# Fitting an antibody to the helices and tail of CsgE

The bacterial curli assembly protein CsgE presents a mixed chemical problem. Its helical surface sets hydrophobic side chains among charged ones, next to a largely polar C-terminal tail. A binder must cover the hydrophobic patch without burying charges that have no partner.

All structures and effects described here are unverified predictions from a structural model.

Target sequence: MLKKLILLVLLFTPVSQADEIELGGMVLDRTISRFGKDFFFYYTSYWRDIPSTNGITVVIHEQVYPQAGTYLWVEMEQTKIFQTYFGRRQNDVKKMAEKAILISINEVARVKADSVFDTPQDNNF

Starting antibody Fv: VH: QVQLVESGGGSVQPGRSLRLSCEASGFEFRFAIMHWVRQPPGKGLEWVSSILPLSLSTAYADSVKGRFTISRDNARNSLYLQMNSLRLEDTAFYYCAKFGYFRDSGTFVIYYWGQGTLVTVSS VL: QSVLTQPPSASGTPGQRVTISCSGSSSNIGGNNVYWYQQLPGTAPKLLIYRTNKRPSGVPDRFSGSRSGTSASLAISGLRSEDEADYYCAASEGDDDYIYVFGTGTKVTVL

Predicted complex (target, then binder):
């Protein structure tokens, strides 16, 4: 029964879940607001181009503060790698997702290499 | 190890064009954040342009907007600077540069530099 | 066009402490990371300080950085003859980490 459900999902996967499970790491959406959903959309559109992400889980979190804005952070393998605040003034959500993905490229390399240094790490896949 | 090698510098008259190249090795070029930084002889550093990976953004100093175009060829590991409508004040050594990523703080910073190539604009 | 202002020169004798100021604005030093570069004659710049006060591996601890408001400072303690070089501050401009502004440069002379 589970094998048949997985096969059915794979056969009909224009949706991202099955592709993420089979082809690379997972990106989980814990966002709430329109800004958070837009951030998730841009981030995942770039994530697919990062190689060697299998076994890596990313979670995009959001805490909304009414009248103050939203706090958004990206967690990779239980480490917060990016955070930002979307205030009352309009922010470029696409630019914030770009910053997050640039960090993510280098953090994927770190997770794979298990390095700990104050020497710059290059994105070697 | 990261290596950046600039070429294409030379002497040209004002109003003419020149194209600089930077050959890169020792890293995954298609995911790198790349820059051009110039330095007039005997003078200070001036940021010129940056290009992000993944067809993201480009940026230019106000002094070169509309005249200079940064581009990359990921298949050839090459960075380019097309310089049009050159002026006397564009005379400088032009450095190809790359961001390094410092994991301890999530910081990108220009860390790797080429040797520079000289562009001279003179009548 | 933004520019970070540095004194054109500074000097000291071996063993002394030299400080170099870097003045900017709220859109660069006031809100963003500050970097310092050393340029020896005839060479490309070398990163000394990132994120205001951090040293890359291989940079001696006699180099230190700080920030106050829209200004930053590089200090060289225990001055040595090999420290004779040009020094540049830099910062991101505005909201984008890839838009840079450099300082005017300071020539350090060891007397």
């Amino acid at each position: 029964m589970l094998k048949k459900l997985i096969l059915l999902v794979l056969l009909f996967t224009p949706v991202s879940q099955a592709d993420e499970i089979e082809l690379g790491g997972m990106v989980l959406d814990r966002t709430i607001s329109r800004f958070g959903k837009d951030f998730f959309f841009y981030y995942t559109s770039y994530w697919r181009d990062i190689p060697s992400t299998n076994g890596i889980t990313v979670v995009i979190h959001e805490q909304v503060y009414p009248q103050a804005g939203t706090y958004l952070w990206v967690e990779m393998e239980q480490t917060k790698i990016f955070q930002t605040y979307f205030g009352r003034r309009q922010n470029d959500v696409k630019k914030m997702a770009e910053k997050a993905i640039l960090i993510s490229i280098n953090e994927v390399a770190r997770v794979k290499a298990d390095s700990v240094f104050d020497t710059p790490q290059d994105n070697n896949f | 190890q990261v290596q950046l090698v600039e070429s294409g510098g030379g002497s040209v008259q004002p109003g003419r064009s020149l194209r600089l190249s930077c050959e890169a090795s020792g890293f995954e070029f298609r995911f790198a954040i790349m820059h051009w930084v110039r330095q007039p002889p005997g003078k200070g550093l001036e940021w010129v342009s940056s290009i992000l990976p993944l067809s993201l953004s480009t940026a230019y100093a106000d002094s070169v907007k509309g005249r200079f175009t940064i581009s990359r060829d990921n298949a050839r590991n090459s960075l380019y600077l097309q310089m049009n409508s050159l002026r006397l004040e564009d005379t400088a050594f032009y450095y190809c540069a790359k961001f390094g990523y410092f994991r301890d703080s999530g910081t990108f910073v220009i860390y790797y530099w080429g040797q520079g190539t000289l562009v001279t604009v003179s009548s | 066009q933004s520019v970070l202002t540095q004194p054109p020169s500074a000097s000291g004798t071996p063993g002394q402490r030299v400080t170099i100021s870097c003045s900017g604005s709220s859109s660069n030093i006031g809100g963003n990371n500050v970097y310092w570069y050393q340029q020896l004659p005839g060479t490309a710049p070398k990163l000394l300080i990132y994120r205001t006060n951090k040293r890359p591996s291989g940079v001696p601890d006699r180099f230190s950085g700080s920030r106050s408001g829209t200004s930053a400072s590089l200090a060289i303690s225990g001055l040595r003859s090999e420290d004779e070089a040009d020094y540049y501050c830099a910062a991101s401009e505005g909201d984008d980490d890839y838009i840079y502004v450099f300082g005017t440069g300071t020539k350090v002379t060891v007397l």

HC and LC mark the binder's heavy and light chains, and residues without a prefix belong to CsgE. Numbering is sequential along each chain. Each variant is made from, and compared with, the current lead, which at first is the starting design.

## The light-chain edge

Mutating LC Tyr50 to Pro leaves predicted binding about the same, and the change is not kept. This framework tyrosine only grazes Asp118, and proline makes no steady contact. The pose shifts, gaining salt bridges to Glu107 and Lys99 but losing the backbone hydrogen bond from LC Asp95 to Lys99.

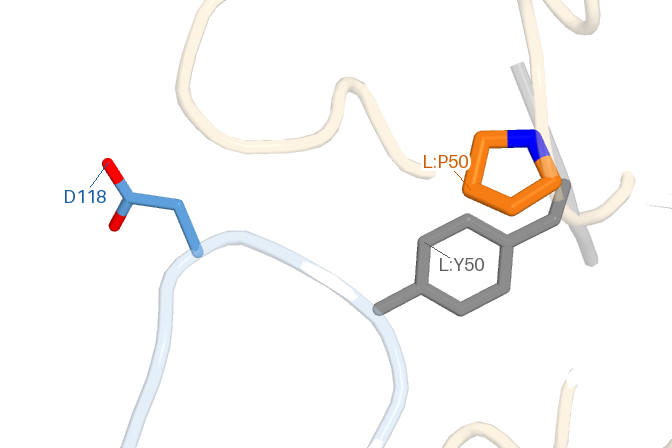
LC Tyr50 to Pro is shown near Asp118, with the old side chain gray, the new one orange and the target blue. Throughout, dashed lines are the polar contacts of just the one model drawn; the discussion ignores those that don't recur across predictions.

LC Asp95 to Trp, in CDR-L3, is also computed to be neutral and is set aside. Packing against Asn91 replaces the hydrogen bond to Lys99, which pairs with LC Asp97 instead. The gains and losses may simply cancel.

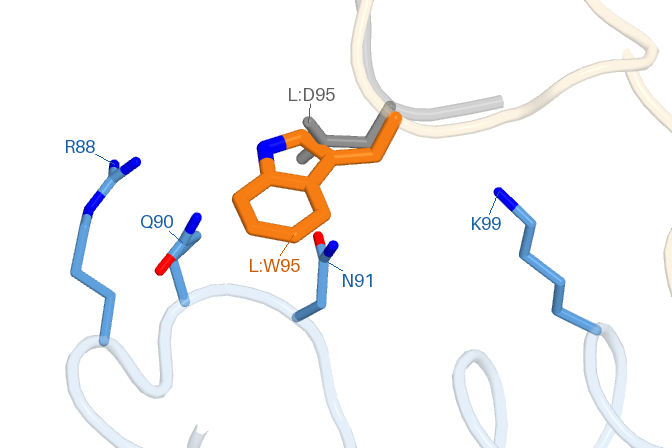
LC Asp95 to Trp is shown with Asn91 and Lys99.

## CDR-H1 and CDR-H2

HC Phe31 to Leu is predicted to improve binding and becomes the current lead. Leucine keeps this CDR-H1 position's packing on Pro51 and Ile105, and touches Asn123 in place of Phe125. Elsewhere, LC Ser57 gains a backbone hydrogen bond with Asp118. The smaller side chain may cover the hydrophobic patch while giving the tail more room.

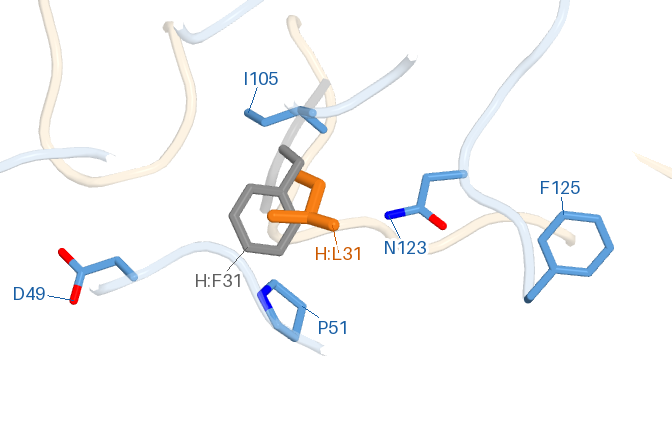
HC Phe31 to Leu is shown with Pro51, Ile105, Asn123 and Phe125.

With HC Phe27 to Ile, HC Leu56 to Val and HC Phe102 to Tyr together, predicted binding is weaker, so the lead stands. Position 27 remains marginal, and valine in CDR-H2 still packs on Tyr46 and Glu98. The new tyrosine in CDR-H3, however, loses phenylalanine's hold on Asp118, Thr119 and Pro120. Hydrogen bonds to Glu98, Asp118 and Asp122 also disappear. These conservative mutations seem to loosen several regions, but none can be blamed individually.

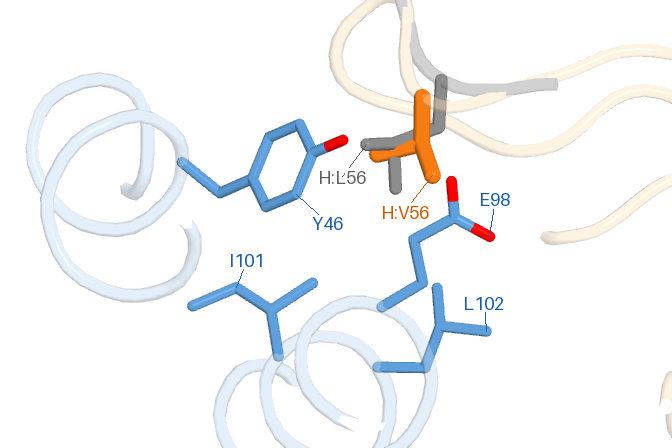
HC Leu56 to Val is shown with Tyr46, Glu98 and Leu102.

## The middle of CDR-H3

The combination of HC Gly100 to Met, HC Tyr101 to Asn and LC Tyr98 to Phe is disfavored by the calculation and is dropped. Methionine reaches Asp122, while LC position 98 still only brushes Glu98. HC Tyr101 in the lead packs on Ile103 and Asn106, hydrogen bonds to Glu107 and pairs its backbone with Gln121. Asparagine retains only the Asn106 contact, and the pose shifts.

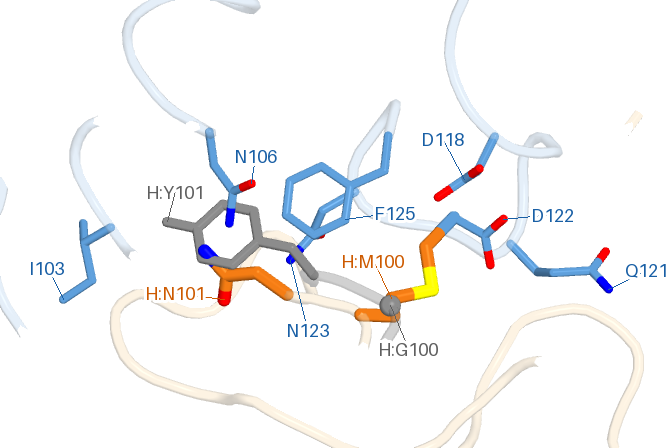
HC Tyr101 to Asn and HC Gly100 to Met are shown with Ile103, Asn106, Gln121 and Asp122.

On its own, HC Tyr101 to Leu scores far below the current lead and is discarded. Leucine likewise keeps only Asn106. As the pose moves, HC Lys98 loses its salt bridge with Asp122, and HC Phe102 leaves Asp118 and Thr119. Neither a small polar side chain nor an aliphatic one reproduces tyrosine's contacts, suggesting that its long ring and polar tip help seat the loop between helix and tail.

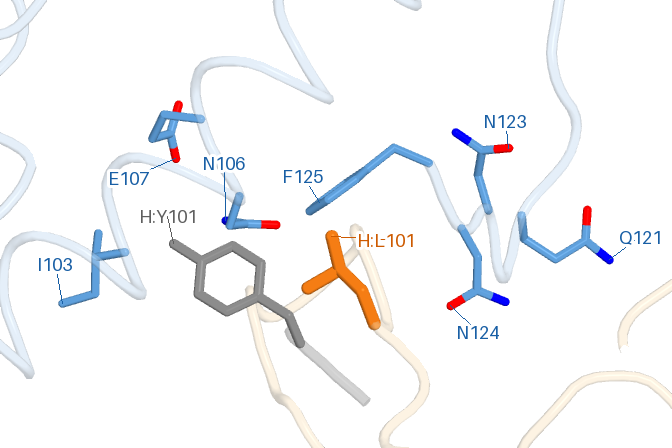
HC Tyr101 to Leu is shown with Ile103, Asn106, Glu107 and Gln121.

## The rim and the contacts along the tail

HC Gly26 to Glu makes no appreciable difference to predicted binding and is not adopted. Glycine, in CDR-H1, lies just within reach of Asn124, and glutamate finds no partner. The backbone bond to Gln121 and some HC Phe102 packing vanish, so those contacts appear dispensable.

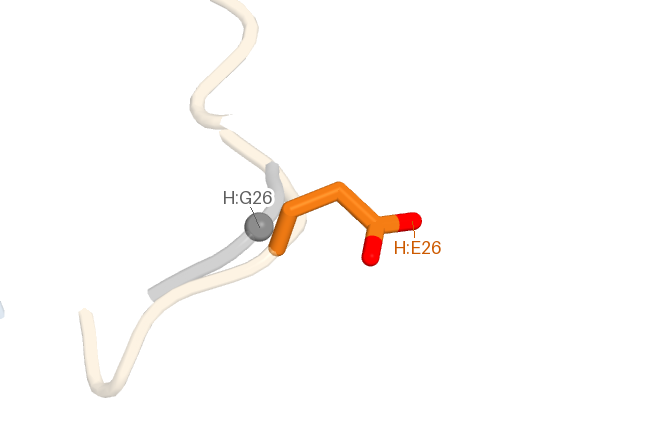
HC Gly26 to Glu is shown, with no target residue close enough to draw.

LC Asp97 to Ile scores level with the lead, which is retained. The aspartate has no steady contact in this design, and isoleucine only skims Lys99 and Leu102, probably burying too little surface to matter.

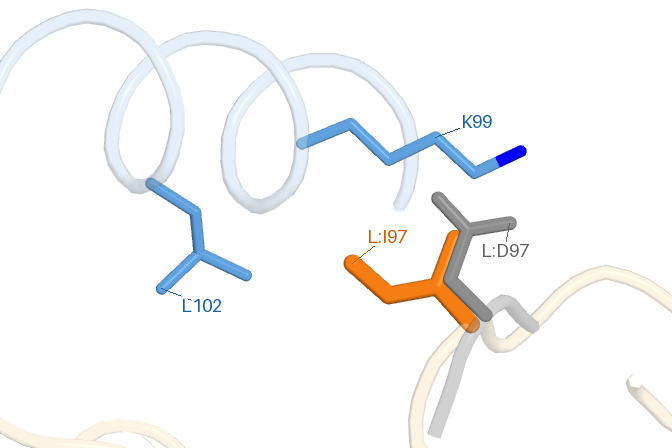
LC Asp97 to Ile is shown with Lys99 and Leu102.

A variant carrying HC Gly26 to Thr, HC Leu31 to Phe and HC Lys98 to Leu is predicted to impair binding and goes no further. Threonine grazes Val116, and the restored phenylalanine still covers Pro51 and Ile105. Leucine cannot replace lysine's salt bridge with Asp122 and packs on Phe117 instead. The pose shifts, and HC Phe102 loses Asp118 and Pro120. Undoing the earlier leucine mutation may contribute, but the effects cannot be separated.

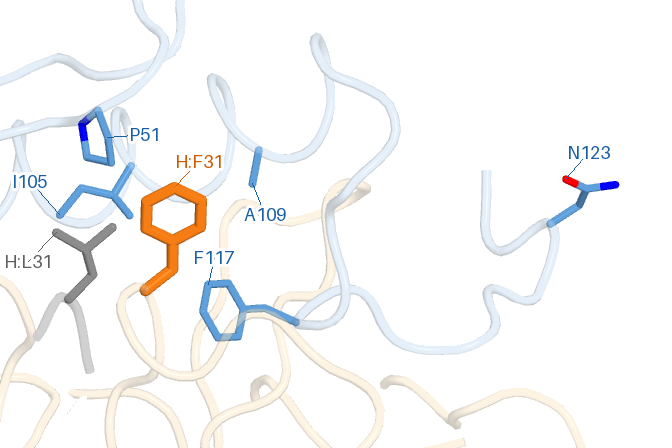
HC Leu31 to Phe is shown with Pro51, Ile105 and Phe117.

HC Ser57 to Met, HC Asp104 to Glu and HC Tyr111 to Arg are jointly computed to be unfavorable, leaving the lead in place. Methionine lacks the hydroxyl with which serine hydrogen bonds to Glu98. In CDR-H3, glutamate gives up packing on Phe117, and arginine trades Pro120 for a hydrogen bond to Asn124. That new bond apparently does not offset the losses, which include the Asp122 salt bridge in the shifted pose.

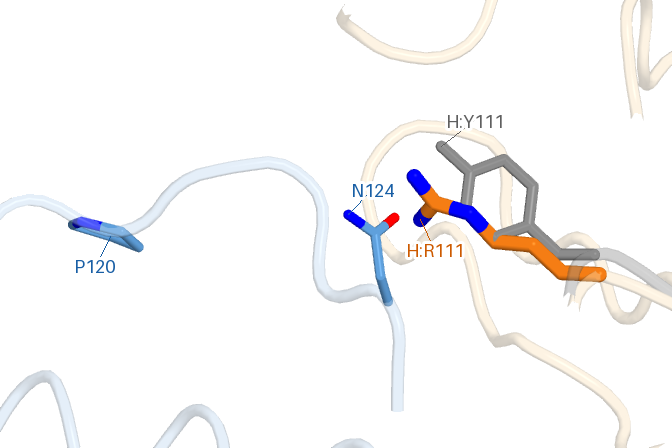
HC Tyr111 to Arg is shown with Pro120 and Asn124.

Predicted binding is essentially unchanged by HC Gly26 to His, which is not kept. Like glutamate, histidine makes no steady contact, consistent with a position outside the working interface.

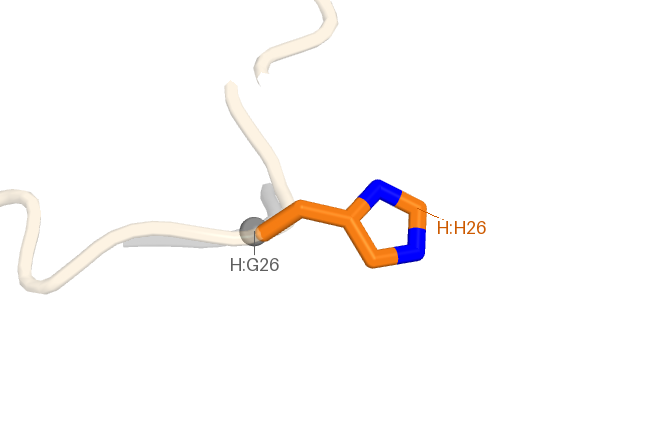
HC Gly26 to His is shown, with no target residue near enough to appear.

## The base of CDR-H3

Combining HC Leu31 to Phe, HC Phe99 to Glu and HC Tyr111 to Ala is neutral in the calculation, and the lead stays. Phenylalanine again covers Pro51 and Ile105, position 99 has no steady contact before or after, and alanine loses Pro120. The Asp122 salt bridge and the backbone bonds to Gln121 and Asp118 go, while LC Asp97 pairs with Lys99. The contacts do not readily explain the tie, which suggests that leucine's advantage at position 31 depends on its surroundings.

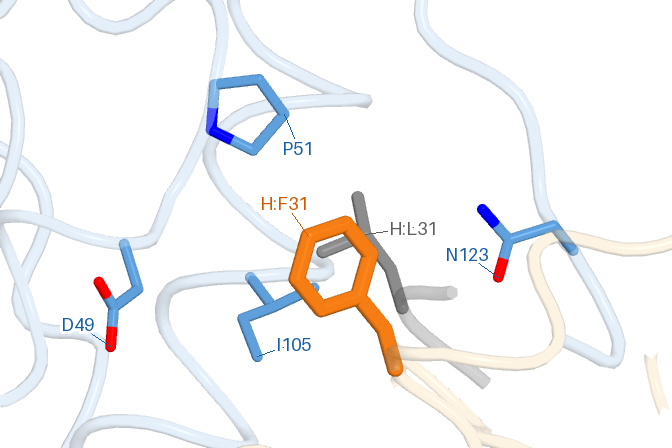
HC Leu31 to Phe is shown with Asp49, Pro51, Ile105 and Asn123.

HC Gly100 to Tyr scores above the current lead and replaces it. Glycine barely reaches Pro120, whereas tyrosine packs on Asn124. In the shifted pose, the backbone of HC Tyr101 also hydrogen bonds to Asn124, although its bonds to Glu107 and Gln121 and the Asp122 salt bridge are lost. The ring plausibly gives the end of the tail a flat surface to rest on. Bulk may not be sufficient, since methionine here reached Asp122 instead, albeit alongside other mutations.

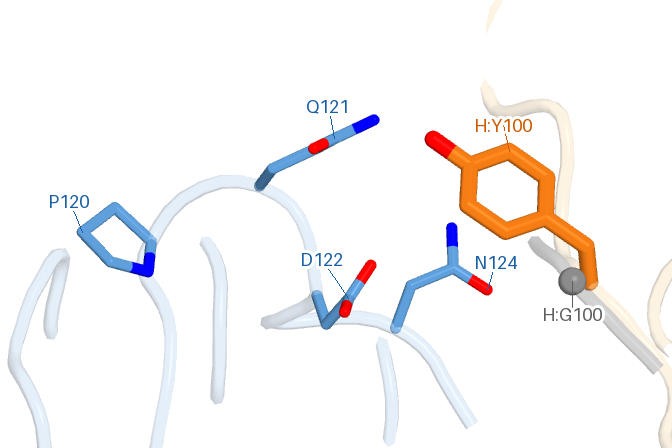
HC Gly100 to Tyr is shown with Pro120, Gln121, Asp122 and Asn124.

With HC Phe99 to Val, LC Glu93 to Asp and LC Asp95 to Ser, predicted binding is stronger, and all three are carried forward. Valine lightly touches Asn124 and Phe125, where phenylalanine grazed only Phe125. Neither CDR-L3 position has a steady contact before or after. The contacts do not account for the gain, and no single mutation can be credited.

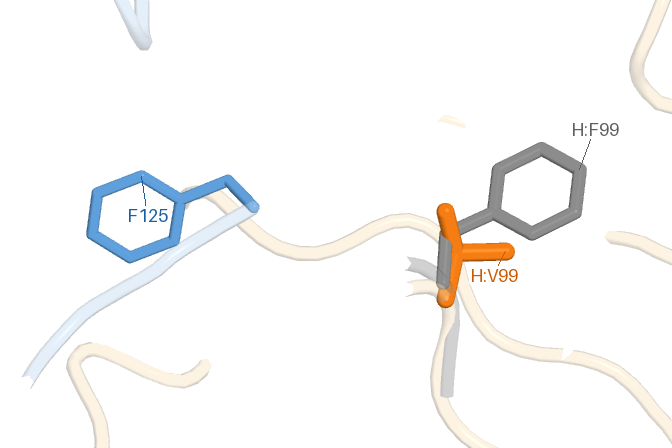
HC Phe99 to Val is shown with Phe125.

## The assembled interface

The best design carries HC Leu31, HC Val99, HC Tyr100, LC Asp93 and LC Ser95. Its predicted binding is much stronger than that of the starting design, and its interface is modelled with confidence.

Final sequence: VH: QVQLVESGGGSVQPGRSLRLSCEASGFEFRLAIMHWVRQPPGKGLEWVSSILPLSLSTAYADSVKGRFTISRDNARNSLYLQMNSLRLEDTAFYYCAKVYYFRDSGTFVIYYWGQGTLVTVSS VL: QSVLTQPPSASGTPGQRVTISCSGSSSNIGGNNVYWYQQLPGTAPKLLIYRTNKRPSGVPDRFSGSRSGTSASLAISGLRSEDEADYYCAASDGSDDYIYVFGTGTKVTVL

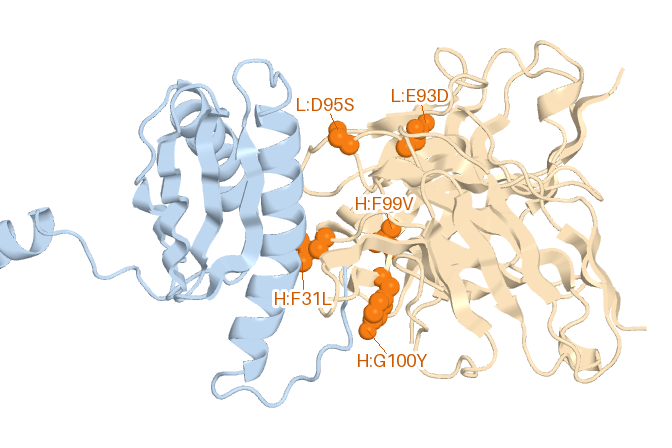
The whole final complex is shown with CsgE pale blue, the binder pale orange and side chains that differ from the start as orange spheres.

## What CsgE wants from a binder

The predictions favor a hydrophobic center. HC Ile33, HC Leu52, HC Pro53, HC Leu56 and HC Phe108 surround Leu102, while HC Leu31 and HC Leu54 cover Ile105. Most of these positions were never varied, so their roles are inferred from contacts.

In CDR-H3, the calculation favors tyrosine at HC 101, against Asn106, and at HC 100, against Asn124. HC Lys98 adds a hydrogen bond to the Asn124 backbone. Around the center, the model places complementary polar groups: HC Ser57 at Glu98, HC Arg103 at Glu107 (despite nearby Arg110), LC Asp96 at Lys95 and LC Asp97 at Lys99.

The clearest thing to avoid is a smaller side chain in place of HC Tyr101. Combinations that remove the HC Ser57 hydroxyl or the HC Lys98 charge are also disfavored, though the cause is less certain. The single mutations tried at HC 26, LC 50, LC 95 and LC 97 offer no predicted gain, and an added contact counts for little unless the interface as a whole benefits.